# Side-chain substitutions in a minibinder for a Hortaea werneckii beta-barrel protein

Target sequence: MPSEMAEYWRDVRADRKRRQLEEAEAHDPSTRPCYDWYLHSGNVHFARDRSTFTSYVSLDATTLRSVAFDQTIGAAGIGHVELQVKISPQSNETRTLQLRDVFHIPTAPCNGLSDMEIGMEHNLTMSYGRPYWKMYSSGPEETPFCYGVTDRLFRLERADGLTGSRVRDDTSTLFGISTAVDQDVKIACRELYEAQSNGHRQSTSAGH

Starting binder sequence: MENENGGFELKKSELKEILKKLKKLLEKYLKKNGINPEDLSKEEFKELLKDYLLKFGFTETPSDEELDELIDEV

Computed backbone of the complex, before any changes:
């Protein structure tokens, strides 16, 4: 067998592999930052990108549940996230959302804002509608809190104008994003986060 | 071993079973809030189920015909 034929087939295999890698990268939603947040009826907030977190604790062997598909979802960490949002479609006023107990889900097609968690934390009422959904304080003042666009899902309107997610970009795929965790697992993860935050403050020269 | 799809994408073959599960969840939610699902008209229940699907974060709502089939199942 001539060595030229072997070199030819080596080049053919290399080119095929390169094209396959390029196709995989082009279809990989993780190659772009994920900025979009969508409301969901699960009991946890979640974010796709580690860079989204302001503080973070890695988790080991932690399982969440897809409510829509009755499937397990792996969580890589838990932490806090800070978001700048617009309060209403009629105002340029903004609000800083401080989200706690946010689970890191690297496989997620978007970020998820639990309407249950945020609504209970801030005593909010929801108004579902088109083109907008709104959250406002429960009470006679009905102070605007945040809002977003009702477009396939309930998308949060960010103040910084950053956009992007696989949910937004891939209109041919059917997604179901509601995600939940058993309450005992949620509490355990929160306690681990809190212990590591306190441990950093109390970690001294004892670690020699 | 386990389902490895990441838990966020809907396969067409799974749609009917997922809708049955969501119907049960909606019924449980309604009962928890003092609403007997059997007191709702079929049309009222369909509208609540559509709203529930959207709140569940589904990017596509089934047709009225698909919902009718789901509700008419024993």
């Amino acid at each position: 067998m001539p060595s030229e034929m072997a070199e030819y087939w080596r080049d053919v295999r290399a080119d095929r592999k390169r094209r396959q890698l390029e196709e995989a990268e082009a279809h990989d939603p993780s190659t772009r930052p994920c900025y979009d947040w969508y409301l969901h009826s699960g009991n946890v907030h979640f974010a796709r990108d580690r860079s989204t977190f302001t503080s973070y604790v890695s988790l080991d062997a932690t399982t969440l549940r897809s409510v829509a598909f009755d499937q397990t979802i792996g969580a890589a960490g838990i932490g806090h996230v800070e978001l700048q949002v617009k309060i209403s479609p009629q105002s340029n006023e903004t609000r800083t959302l401080q989200l706690r107990d946010v689970f890191h889900i690297p496989t997620a097609p978007c970020n998820g804002l639990s309407d249950m968690e945020i609504g209970m934390e801030h005593n909010l009422t929801m108004s579902y509608g088109r083109p907008y959904w709104k959250m406002y304080s429960s009470g006679p003042e009905e102070t605007p809190f945040c809002y977003g666009v009702t477009d396939r899902l309930f998308r949060l309107e960010r103040a910084d104008g950053l956009t992007g997610s696989r949910v937004r970009d891939d209109t041919s795929t059917l997604f179901g994003i509601s995600t939940a965790v058993d309450q005992d697992v949620k509490i355990a993860c929160r306690e681990l986060y809190e212990a590591q935050s306190n441990g950093h403050r109390q970690s001294t020269s004892a670690g020699h | 071993m386990e389902n490895e799809n990441g838990g966020f994408e809907l396969k067409k073959s799974e749609l009917k079973e997922i809708l049955k599960k969501l119907k049960k969840l909606l019924e449980k939610y309604l009962k928890k809030n003092g609403i007997n699902p059997e007191d709702l008209s079929k049309e009222e229940f369909k509208e609540l189920l559509k709203d529930y699907l959207l709140k569940f974060g589904f990017t596509e709502t089934p047709s009225d015909e698909e919902l009718d089939e789901l509700i008419d199942e024993v």

The target is a *Hortaea werneckii* protein with a beta-barrel domain like that of the retrovirus-related Pol polyprotein from transposon TNT 1-94. The binder has 74 residues. All structures and binding outcomes here come from computation, not measurement.

The site centers on target loop residues L174 to I177, whose backbone hydrogen-bonds to binder F8 and L10 in one loop and G57 and T59 in another. Binder F8 nestles among target I73, I105, P109 and I177, while the binder's second helix meets target Y128 and F154.

Each variant modifies the best design so far and is compared with it.

## T59S

With T59S, the complex is predicted to form about as readily. In this binder loop, serine keeps threonine's hydrogen bonds to the target F175 backbone and its packing against L153 and F175. Contact with target R152 goes, as does binder K55's backbone bond to target S41, apparently at little cost. T59 stays.

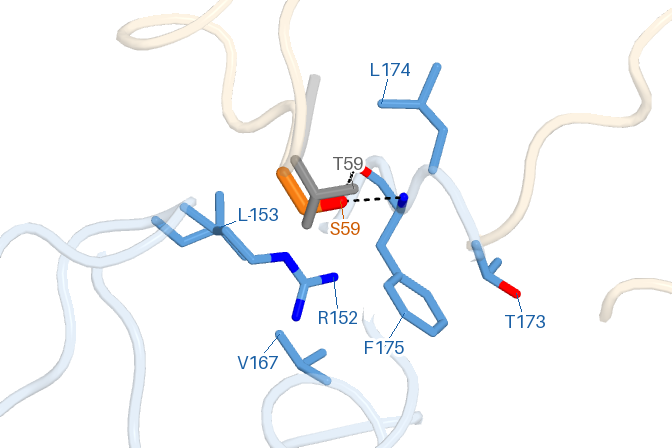
T59S, with the old side chain gray, the new one orange and target residues, including R152, L153 and F175, blue. Each close-up shows one of several predicted models, with close polar atoms joined by dashes; the description keeps to bonds found in a majority of the models.

## E14Q

Predicted binding after E14Q is stronger. The glutamate, in the first helix, only grazes target Q71, and the neutral glutamine has no lasting partner. Binder K55 also loses its backbone bond to target S41, so the contacts do not explain the gain. Q14 is carried forward.

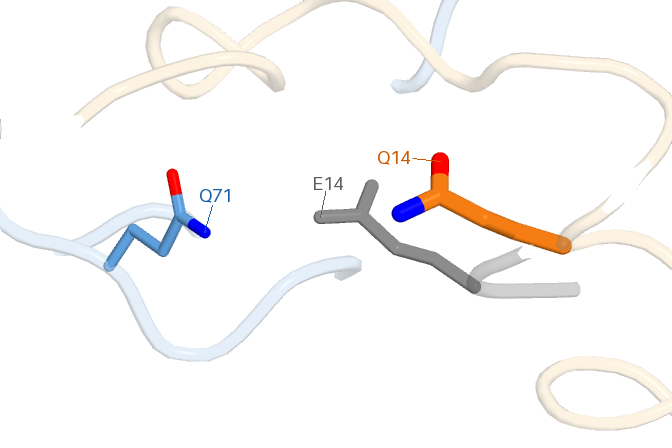
E14Q beside target Q71.

## L10I

The L10I variant brings a predicted affinity gain. This loop residue retains its backbone bond to target L174 and its packing against F69 and L174, and now reaches F175 too. Isoleucine branches close to the backbone, which may suit this strand-like pairing. I10 is kept.

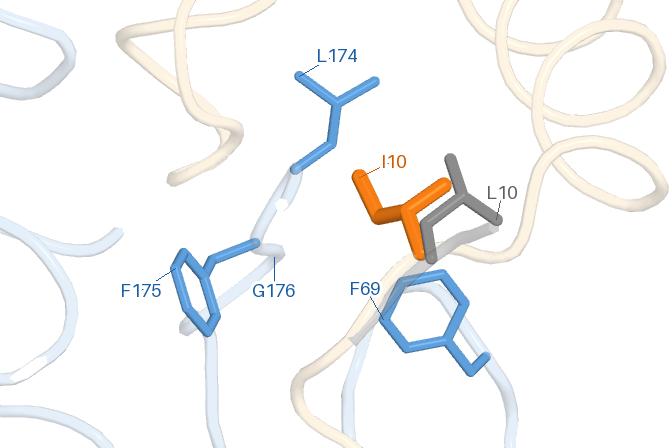
L10I among target F69, L174, F175 and G176.

## T59A

If the binder takes T59A, the complex is expected to form far less readily. Alanine lacks the hydroxyl that threonine offers the target F175 backbone, and has less bulk to lay against R152 and L153. The variant cannot be placed reliably on the target, so the cause is uncertain. It is set aside.

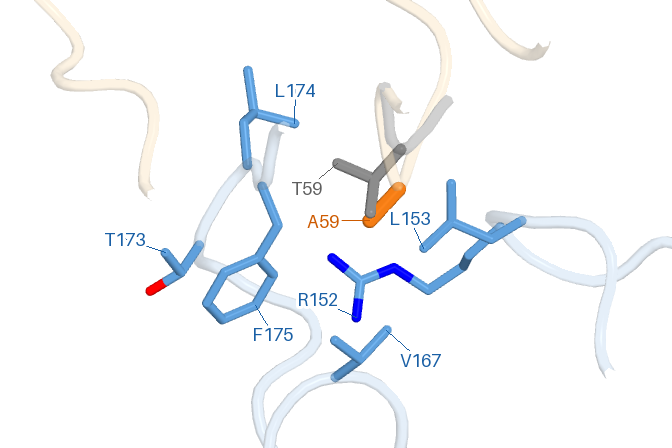
T59A laid onto the earlier design's pose, near target R152, L153 and F175.

## K55I/T61D

Modelled binding after K55I/T61D is stronger. In the second helix, isoleucine preserves lysine's contact with target Y128 and adds F154, plausibly a better match for these aromatic rings. Loop position 61 has no stable contact before or after, while binder D51 gains a salt bridge to target R130. Both substitutions are kept, though their contributions cannot be separated here.

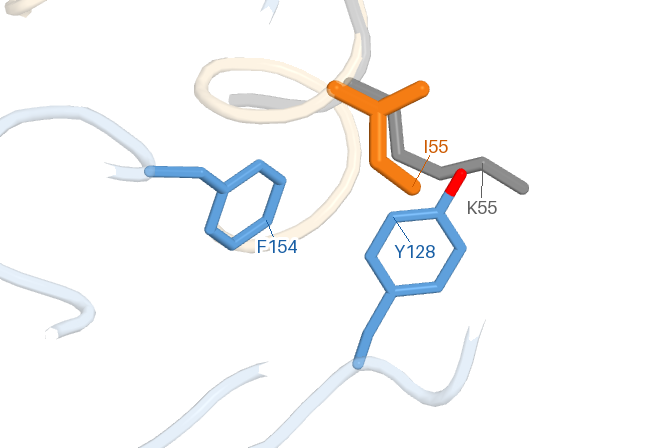
K55I with target Y128 and F154.

## F56M/T59A

The F56M/T59A variant shows a predicted affinity loss. In the second helix, methionine keeps the backbone bond to target S178 but gives up phenylalanine's contact with S41. Binder A59 still bonds through its backbone to target F175, without threonine's side-chain bond or packing there. Binder I10 and Q14 also lose touch with target G176 and F69, respectively. Thinner packing may be responsible, and neither substitution is kept.

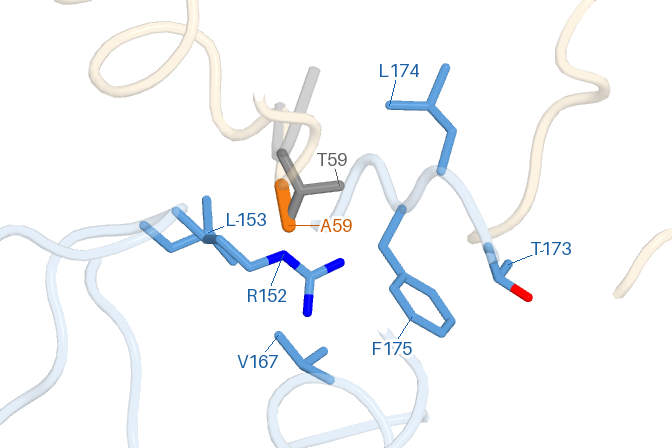
T59A near target R152, L153 and F175.

## T59A/E60A

With T59A/E60A, the complex is predicted to form far more readily. Binder A59 loses threonine's side-chain hydrogen bonds but still rests against target R152, L153 and F175, its backbone pairing intact. Next along the loop, A60 only brushes target L174, where glutamate packed. Binder D61 gains a salt bridge to target R152, and binder F8 gains contact with target T107.

Both substitutions are adopted. The contrast with the earlier T59A variants suggests that alanine's effect depends on its neighbors: trimming both side chains may let the loop bring D61 to the arginine.

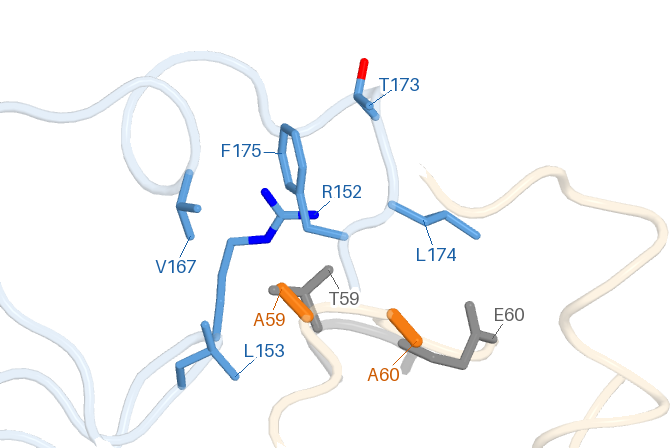
T59A/E60A with target R152, L153, L174 and F175.

## L54P/F58I

Computed binding after L54P/F58I is weaker. Proline in the second helix retains leucine's contacts with target L153 and F154 but loses R152, and binder D61's salt bridge disappears. Loop residue F58 lay against target A68 and G176, whereas isoleucine only skims the surface. Helix distortion and poorer packing could each contribute. The pair is dropped.

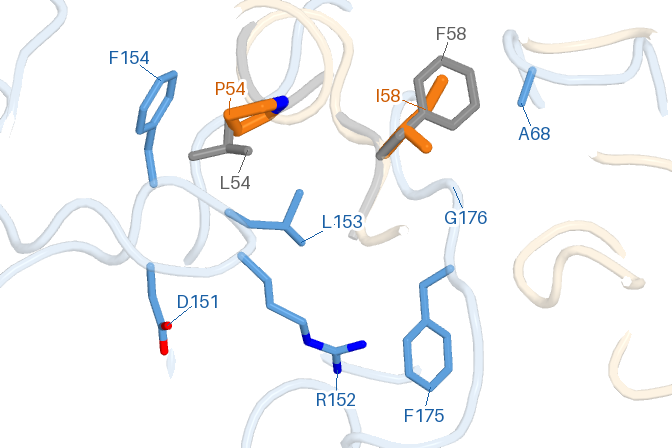
L54P/F58I near target A68, R152, L153, F154 and G176.

## N5K/D51E

The N5K/D51E variant leaves predicted affinity about level. In the binder's opening loop, lysine loses asparagine's hydrogen bond to target R166. In the second helix, the longer glutamate trades glancing contacts with target R130 and F154 for packing against Y128. These effects may be small or may cancel, and neither substitution is kept.

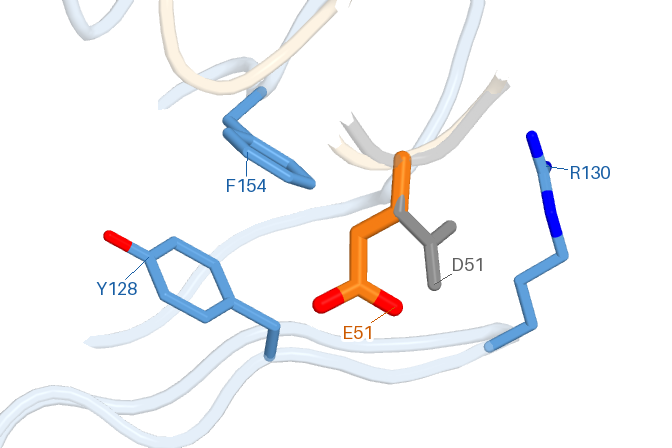
D51E with target Y128, R130 and F154.

## G6N/A60L

If the binder takes G6N/A60L, the complex is expected to form about as readily. Both loop positions previously made only faint contact. Asparagine now hydrogen-bonds to the target T107 backbone, leucine leans on target L174, and binder D61 adds packing against target R152. The extra contacts bring no clear benefit, so G6 and A60 stay.

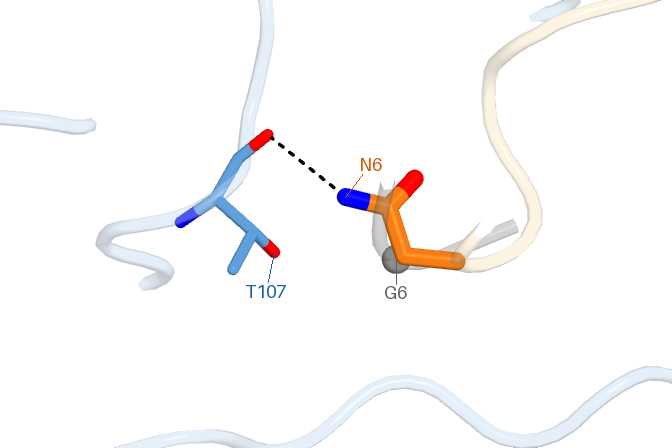
G6N beside target T107.

## F58Q

Predicted binding after F58Q is weaker. Phenylalanine's packing against target A68 and G176 gives way to marginal contacts. A broad, nonpolar ring probably covers these small residues better than a flexible amide can. F58 stays.

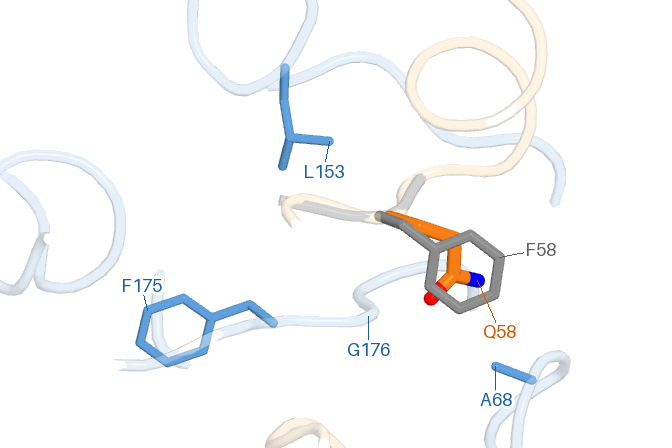
F58Q among target A68, L153, F175 and G176.

## G57M/D61Y

The G57M/D61Y variant shows a large predicted affinity loss. Methionine touches target A68 but loses glycine's backbone bond to I177, and tyrosine cannot replace the salt bridge to target R152. Binder F58 picks up target L39, H40 and S41, while binder E9, L54 and I55 shed contacts. This suggests a displaced loop, which either substitution could cause. Both are discarded.

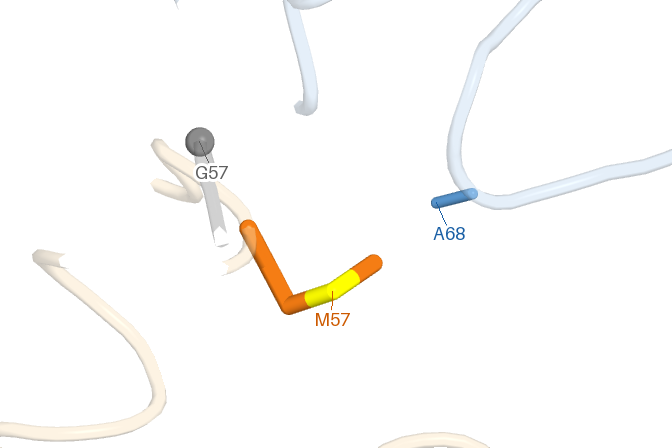
G57M near target A68, with the old binder laid onto the new pose.

## L54E/F56L

With L54E/F56L, the complex is predicted to form less readily. Glutamate gains a salt bridge to target R130 but loses leucine's packing against L153. Binder position 56 keeps its backbone bond to target S178, while binder G7 loses its bond to target S66. The new charge pair may not repay the lost nonpolar contact, although F56L could also matter. Neither is kept.

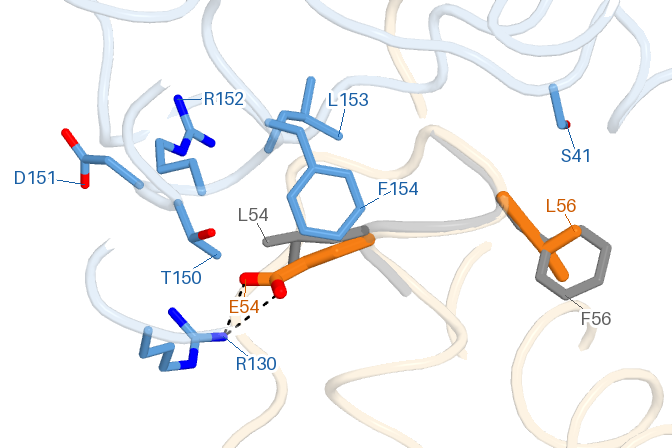
L54E/F56L with target S41, R130, R152, L153 and F154.

## E9F/I10S

Modelled binding after E9F/I10S is weaker. Phenylalanine keeps glutamate's packing against target T173 and F175 but forfeits the salt bridge to R166. Serine holds the backbone bond and the contact with target F69, yet loses isoleucine's packing along L174 to G176. Contacts in the binder's first helix also shift away from target F69. Serine may be too small and polar here, but its effect is not isolated. The pair is set aside.

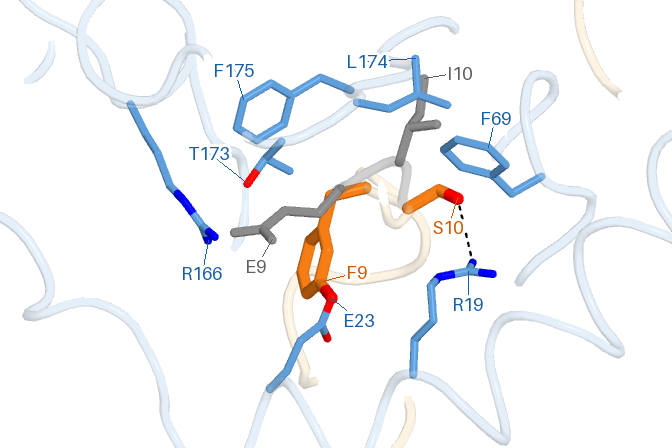
E9F/I10S near target F69, R166, L174 and F175, with the old binder laid onto the new pose.

## D61L

The D61L variant gives a large drop in predicted affinity. Leucine loses the salt bridge to target R152 and finds no stable partner. Binder F58 also leaves target A68 and G176, and binder L54 leaves target L153, although binder F56 gains target V67. The aspartate seems to help hold this region in place, and it stays.

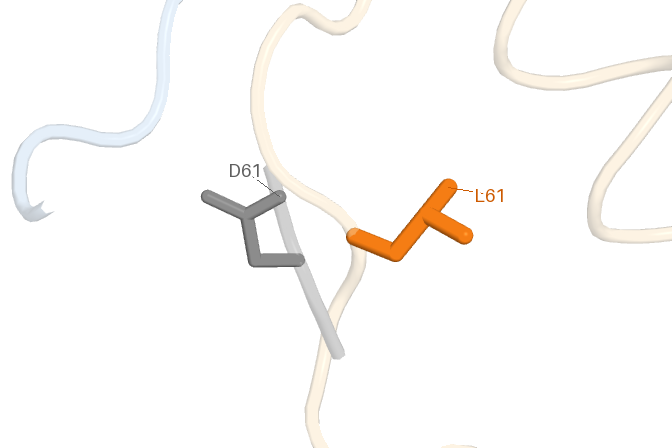
D61L, with the old binder laid onto the new pose and no target residue close enough to draw.

## E9K

If the binder takes E9K, the complex is expected to form about as readily. The salt bridge to target R166 becomes a close approach of positive charges, while packing against target T173 and F175 persists. That bridge therefore appears to contribute little. E9 stays.

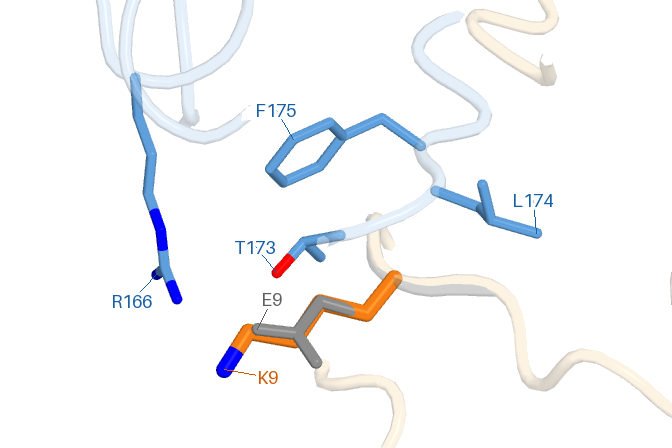
E9K with target R166, T173, L174 and F175.

## The resulting design

The best design overall carries L10I/E14Q/K55I/T59A/E60A/T61D. It is predicted to bind far better than the starting binder, and its interface is modelled with confidence.

Final sequence: MENENGGFEIKKSQLKEILKKLKKLLEKYLKKNGINPEDLSKEEFKELLKDYLLIFGFAADPSDEELDELIDEV

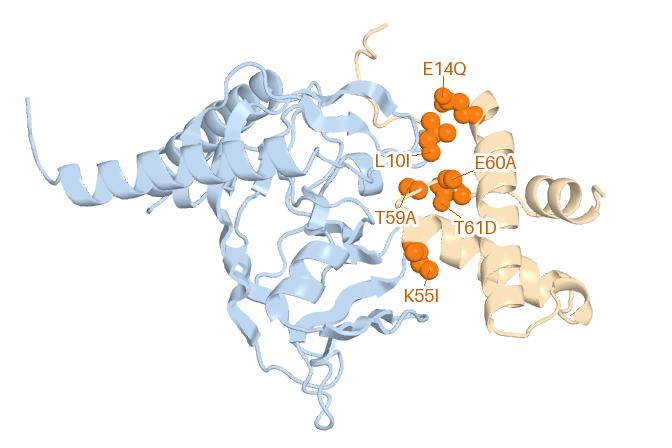
The whole final complex, with the target pale blue, the binder pale orange and side chains that differ from the start as orange spheres.

## What this target wants from a binder

The predictions favor binder loops that pair with the backbone of target L174 to I177, through binder positions 8, 10, 57 and 59. Nonpolar side chains surround that pairing. Isoleucine is preferred to leucine at 10, and phenylalanine to glutamine at 58. Binder L54 and I55 cover the patch around target Y128 and F154, though their support comes from paired substitutions. Binder F8 is well embedded but untested.

Charge appears to matter selectively. The predictions strongly favor aspartate over leucine at binder position 61, facing target R152, yet tolerate charge reversal at 9 and prefer neutral glutamine at 14. Alanine at 59 is favored only in the company of A60, in a binder already carrying I55 and D61.

The clearest changes to avoid are removing the D61 charge, making position 58 polar and introducing T59A alone. Paired substitutions also caution against proline or glutamate at 54, replacing F56, adding bulk at 57 and placing a small polar residue at 10.